# Substitutions in a nanobody against a bacterial cupin

The nanobody covers a surface built mainly from β-strands on its target, a bacterial cupin type-2 domain-containing protein. Aromatic and aliphatic side chains line these strands, and the neighbouring loops add charged and polar groups.

Target sequence: MEIEELKNSIFDIGEKNDAYAQYFIGQSYLKALSTKQILIFNVTFEPGCRNNWHIHKANKGGGQILICVAGKGWYQEWGKEAQLLQPGDVVNIPADVKHWHGATKDSWFSHLAIDVPGENKSTEWCEPVVEDYEKL

Starting nanobody (VHH): QVQLQESGGGLVQAGGSLRLSCAASGITSRFTVWAWYRQTPGKQRERIAIITYRGNTAYVDSVKGRFTISRDDAKNTMYLQMNSLIPEDTAVYYCNLIEIIEGAFQHFWGRGTQVTVSS

Structure prediction before any mutation:
């Protein structure tokens, strides 16, 4: 997706994320949409930008929901094929499942991120996604 | 790794005040959300106050008007000013920090600090 397709998104892409984060490759943008009852952010990835392999841990509930709103992206669970994401796609990311997500090599990508309620939630960050991304 | 250290808990008479602090080290993103939770024995932790990286706040009804959450980003510290304390405020108070990294929500917790309000 080019910058013109981003103009067609109904959600503001927000502010540039810090380039020093050790948990991803590339550049992203964040906009808080709701912070009262449940956290909802709009997250925008430049082409090639993706987070590291990671796990949302919880004793009960937890995980994360993605709602794809613009461009093209990838979602992959450890040991499974990567899933192409397009606007309107919804991903229910379970707690305790190793996964990653981000933009395709040639497109911007935006999704809503919804923090699913749970007990004793934490995130375990794993290795950068390099070889698995190169195959796509 | 983010580490959180609460301080300022203790014993106080009803009607009194306390100020809780939570200092963080190891923060790697400016997109952070801080919260205070409290827990009484036999009950689940309850989020009582939240403050976003833009300074927007929210409170549960039971503390609204009596408690004030604030943050000092230069010191990487969150505060809870607790006024007009009542015995029902007796609980362990937990600091919670959420870093938003690339669309992931990374939760960190302090060890908790006891607040006891005597009548």

Residues are numbered sequentially along each chain, not by an antibody scheme. The binder's third complementarity-determining loop, CDR3, lies against target residues including L39, F41, N51 and W125. CDR1 meets the target loop from E15 to D18, and CDR2 sits near target A32 and T35.

All structures and binding effects described here are computed, not measured. Each variant is built on the best design so far, called the current lead, and compared with it.

## R30M and A58I

With R30M and A58I together, predicted binding suffers. In the lead, R30 of CDR1 forms salt bridges with target E15 and D18 and a hydrogen bond to the K16 backbone, while A58 of CDR2 grazes target K36. Methionine cannot make those polar contacts, and isoleucine needs more room than alanine. Either could matter, but the variant has no reliable modelled position to inspect. Both substitutions are dropped.

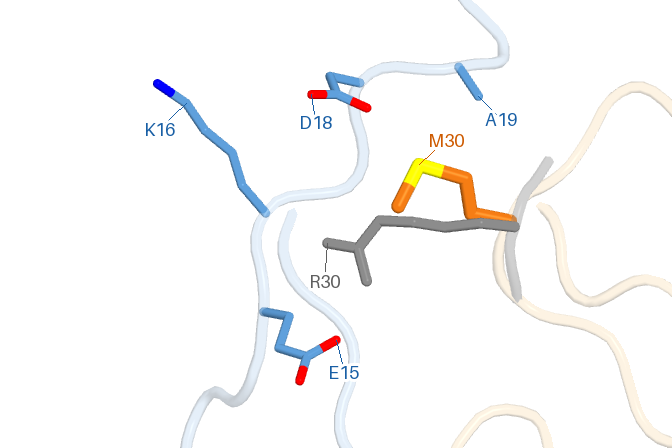
The R30M site, with the old side chain in gray, the new one in orange, and target E15, K16, D18 and A19 in blue. These views use one predicted model apiece and draw its polar contacts as dashes; a bond that most other predictions lack is treated as absent in the text.

## I101Y

According to the prediction, the I101Y variant binds the target worse than the current lead. I101 of CDR3 rests against the rings of target Y23 and W125. Tyrosine is longer and ends in a polar hydroxyl, so it may fit poorly there, although its placement is too uncertain to confirm this. Isoleucine stays.

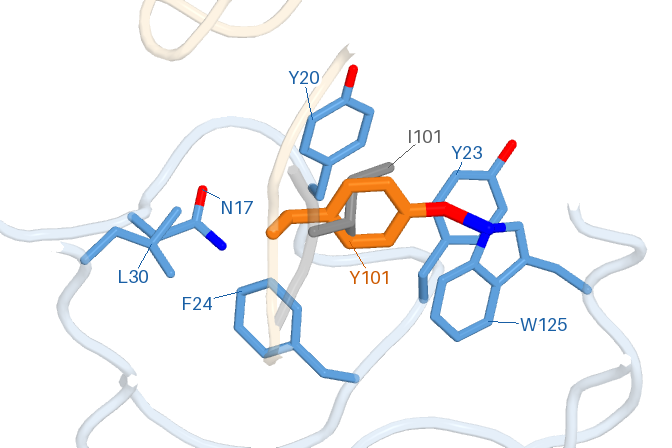
I101Y with target residues including Y20, Y23, F24 and W125.

## I101K and F105K

Under I101K and F105K, predicted affinity goes down sharply. Binder F105, also in CDR3, contacts target L39, F41, A113, I114 and D115, and its backbone hydrogen-bonds to T123. No dependable complex emerges for the variant. Placing charges against two largely nonpolar patches is probably costly, though the share of each lysine is unknown. Neither is kept.

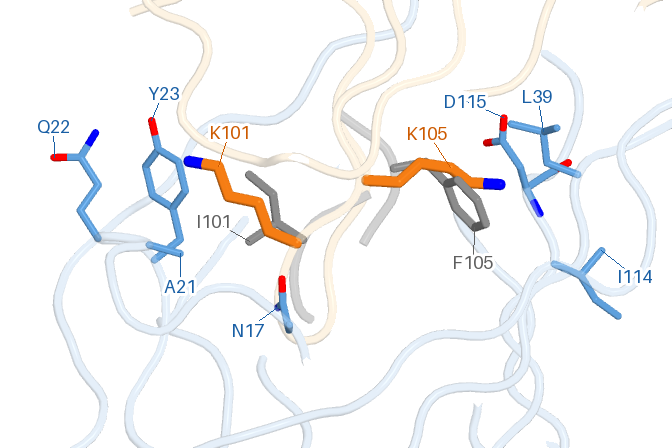
I101K and F105K with target residues including Y23, L39, I114 and D115.

## F31L

The F31L substitution seems to hurt modelled binding. F31 of CDR1 lies across target E15, K16, N17 and L30. Leucine is also hydrophobic, so the loss suggests that the ring's broad, flat shape matters, although the new contacts cannot be assigned. The starting design remains the lead.

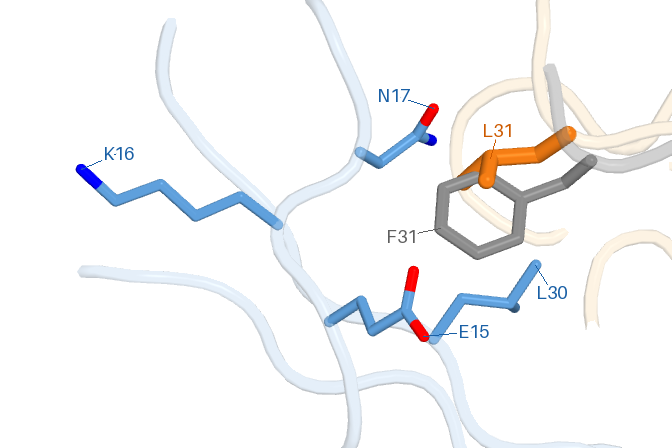
F31L beside target E15, K16, N17 and L30.

## V33I and E102N

With V33I and E102N, the binder is predicted to grip the target better. In CDR1, V33 only brushes target L39, whereas isoleucine, one carbon larger, packs against both L39 and F41.

In CDR3, N102 keeps the glutamate's contacts with target F24, F45 and N51, including the backbone hydrogen bond to N51. The hydrogen bond to target S28 disappears, as does one from binder Y53 to the target A32 backbone. Fuller packing, removal of a charge beside aromatic rings, or both may outweigh these losses. The pair is carried forward in a new lead.

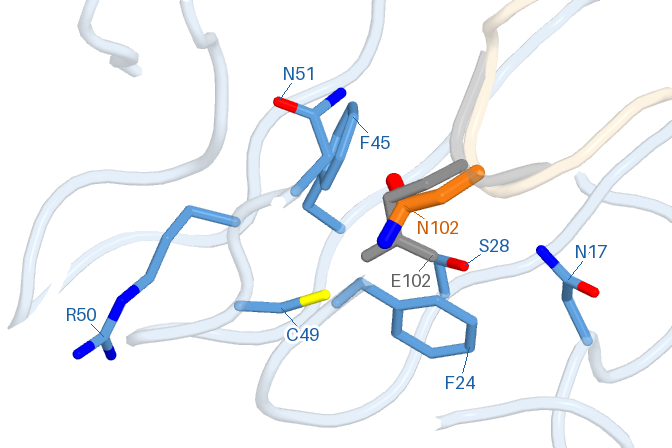
E102N among target residues including F24, S28, F45 and N51.

## Q106T

Predicted binding is essentially unaffected by Q106T. This CDR3 glutamine packs against target T123 and W125 and hydrogen-bonds to W125. The shorter threonine gives up only the packing against W125, which apparently contributes little. The lead retains glutamine.

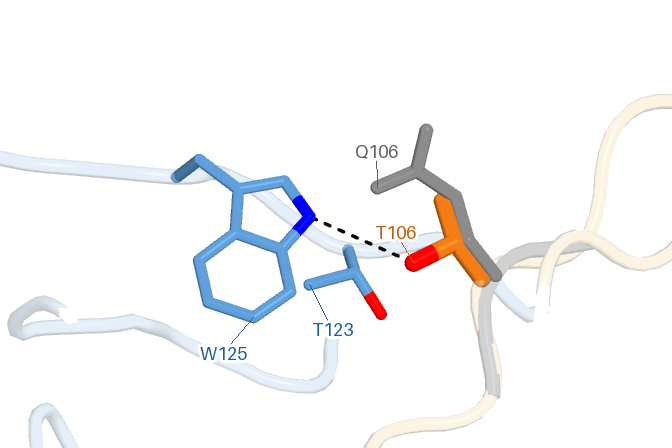
Q106T beside target T123 and W125.

## I27L and R30T

The variant carrying I27L and R30T is predicted to bind about as well as the current lead. In CDR1, I27 has no steady target contact, and leucine just reaches target Y20. Threonine loses the arginine's salt bridge to target E15 and its hydrogen bond to the K16 backbone, leaving a faint contact with D18.

Unless leucine compensates, those polar contacts seem dispensable, so their loss alone is a doubtful explanation for the result with R30M and A58I. The lead is unchanged.

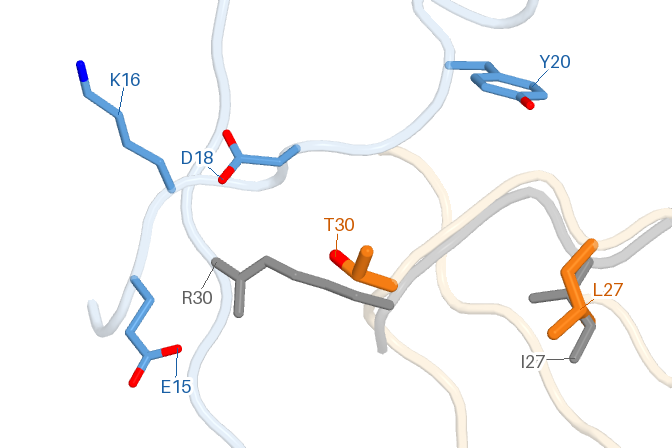
I27L and R30T with target E15, K16, D18 and Y20.

## I98Y

Under I98Y, computed affinity goes down. I98 of CDR3 sits against target L39, a residue that binder I33 and F105 also touch. A bulky tyrosine could crowd this cluster, but the variant yields no trustworthy bound structure in which to check. Isoleucine is retained.

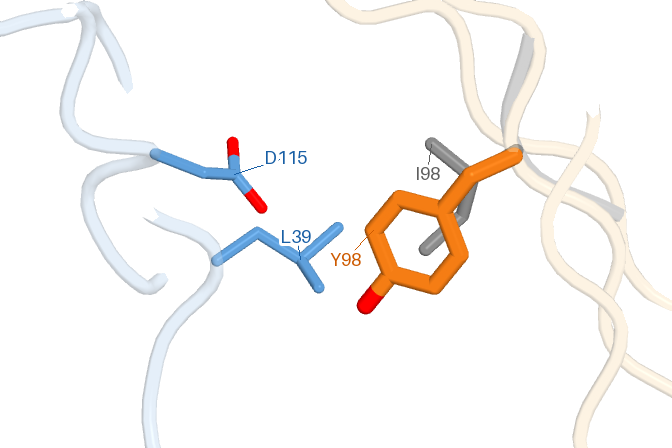
I98Y beside target L39 and D115.

## N102S and F105V

The combination of N102S and F105V seems to hurt predicted binding badly. Both CDR3 side chains shrink. Serine offers less surface to target F24, F45 and N51, and valine is unlikely to span the phenylalanine's site, which in this lead includes target Q64. Lost packing is a plausible cause, but the variant's arrangement is unresolved and the two effects cannot be separated. Neither substitution is adopted.

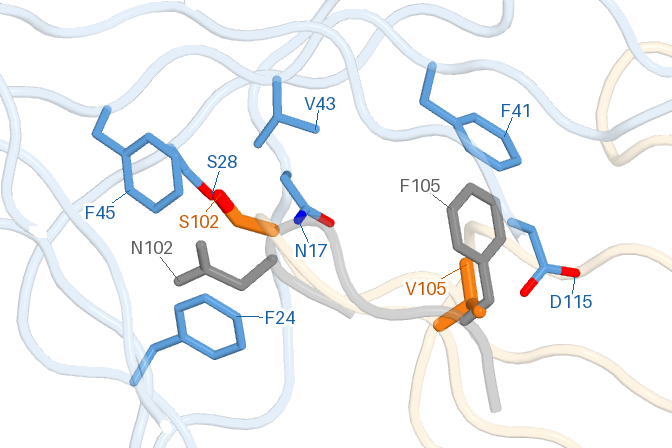
N102S and F105V with target residues including F24, F41, F45 and D115.

## F105E

With F105E, the binder is expected to grip the target far worse. This variant isolates position 105. Although it cannot be placed with confidence, glutamate would bring a negative charge to target L39, F41, A113 and I114, close to the acidic D115. Every variant lacking F105 fares much worse, including the one with uncharged valine, which suggests a need for bulk as well as hydrophobicity. Phenylalanine stays.

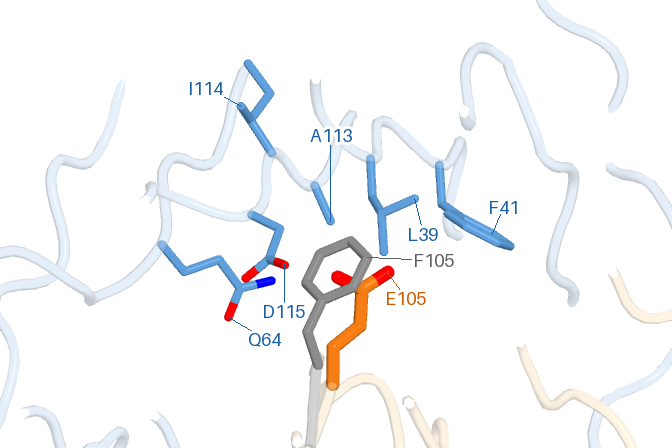
F105E with target L39, F41, Q64, A113, I114 and D115.

## N102R

Modelled binding suffers with N102R. Arginine keeps the contact with target F24 and the backbone hydrogen bond to N51. It also reaches target Y20 and S28 and hydrogen-bonds to the G26 backbone, but no longer packs against F45 or N51.

Elsewhere, binder I98, I101 and F105 lose their packing against target L39, W125 and Q64, respectively. The long side chain appears to gain its contacts by unsettling the rest of CDR3, and the lead keeps asparagine.

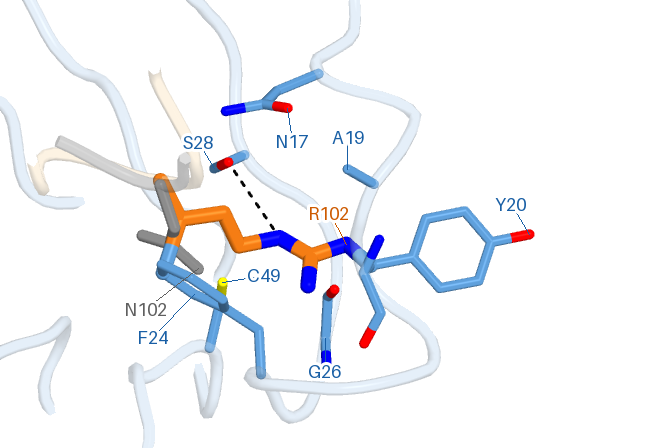
N102R among target residues including Y20, F24, G26 and S28.

## A104V

According to the prediction, the A104V variant binds far better than the current lead. Alanine at this CDR3 position touches only target W125. Valine keeps that contact and extends to target N51 and H54, while binder N102 gains a hydrogen bond to N51. The two added methyl groups probably fill an empty space and may steady the loop. This variant becomes the lead.

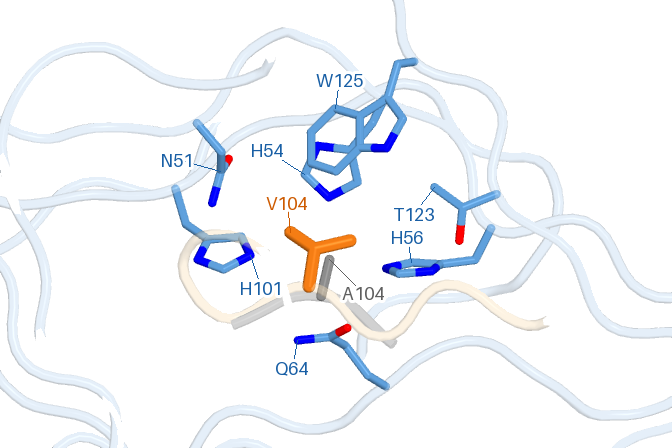
A104V among target residues including N51, H54, H56 and W125.

## T52S

Under T52S, predicted affinity goes up. Both side chains contact target T35 from CDR2, so the differences lie with their neighbours. Binder Y53 packs against target A32 and regains its hydrogen bond to that backbone, while binder I33 trades target F41 for T35. Removing a methyl group may let CDR2 settle more closely. Serine is carried forward.

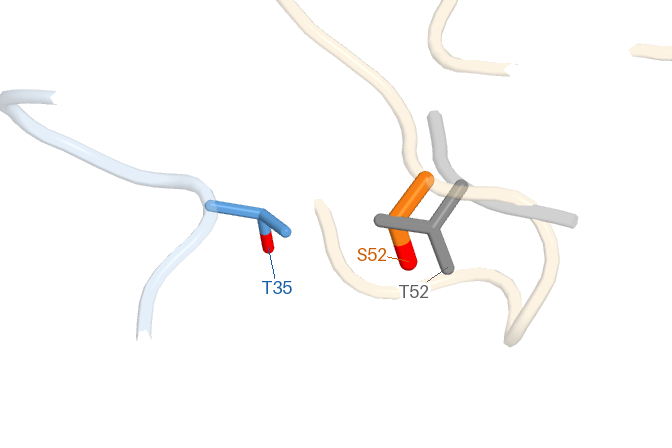
T52S beside target T35.

## T28W and R54N

Together, T28W and R54N seem to do little to computed binding. T28 of CDR1 skims target A19, Y20, Q22 and Y23, and tryptophan, despite its size, makes only glancing contact with D18 and Y20. In CDR2, asparagine removes a positive charge near target K31 but scarcely reaches A32. Neither new residue forms a firm contact, which may explain the result, and neither is kept.

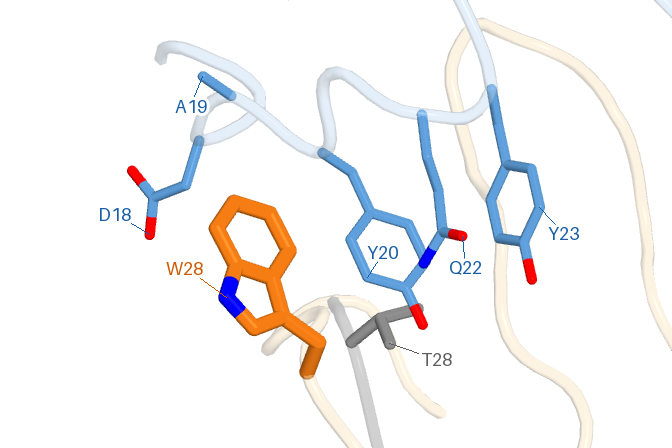
T28W with target D18, A19, Y20, Q22 and Y23.

## I100F and Q106T

With I100F and Q106T, the binder is predicted to grip the target better. I100 of CDR3 contacts target L30 and F41, and phenylalanine extends that nonpolar contact to V43 and A113. T106 still touches target T123 but lacks the hydrogen bond to W125. Binder I33 regains target F41, while binder F31 loses target N17 and binder N102 loses a hydrogen bond to target N51.

Because Q106T alone is neutral in an earlier lead, the larger ring is the likelier source of the gain, though I100F is never tested alone. Both are kept.

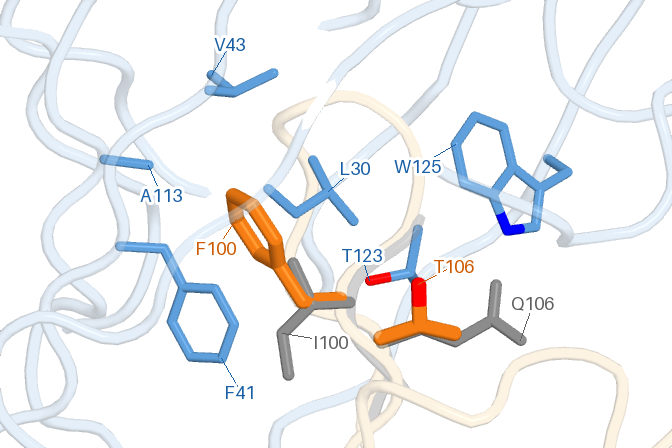
I100F and Q106T with target L30, F41, V43, A113, T123 and W125.

## The design with V33I, T52S, I100F, E102N, A104V and Q106T

This lead is the best design overall. Its interface is modelled with confidence, and its predicted binding is far better than that of the starting nanobody.

Final sequence: QVQLQESGGGLVQAGGSLRLSCAASGITSRFTIWAWYRQTPGKQRERIAIISYRGNTAYVDSVKGRFTISRDDAKNTMYLQMNSLIPEDTAVYYCNLIEFINGVFTHFWGRGTQVTVSS

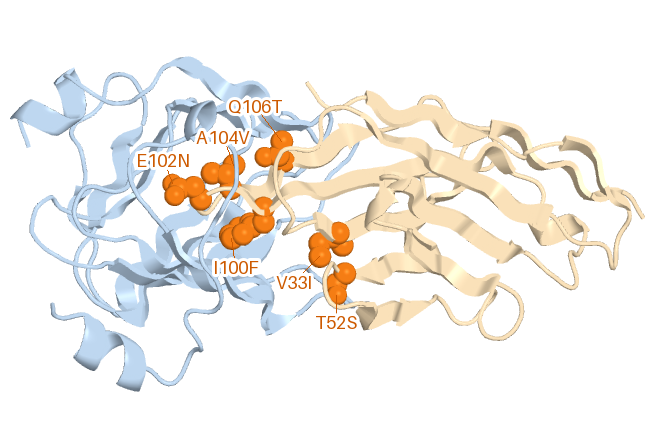
The whole final complex, with the target in pale blue, the binder in pale orange and the side chains that differ from the start as orange spheres.

## What this target wants from a binder

The predictions favor an interface carried by closely fitted, mostly hydrophobic CDR3 side chains. They prefer phenylalanine at binder position 105, against target L39, F41 and A113, and valine at 104, against target N51, H54 and W125. Phenylalanine probably suits position 100 as well, whereas 98 and 101 do better with isoleucine than tyrosine.

Compact, neutral asparagine at binder position 102 is favored in combination with isoleucine at 33. An aromatic ring at 31 and a small serine at 52 support the interface from the other loops. Positions 27, 28, 30, 54 and 106 appear more tolerant, at least in some combinations.

The substitutions to avoid, on these predictions, are those that put a charge or a small side chain at 105, a long arginine at 102, leucine at 31, or tyrosine at 98 or 101.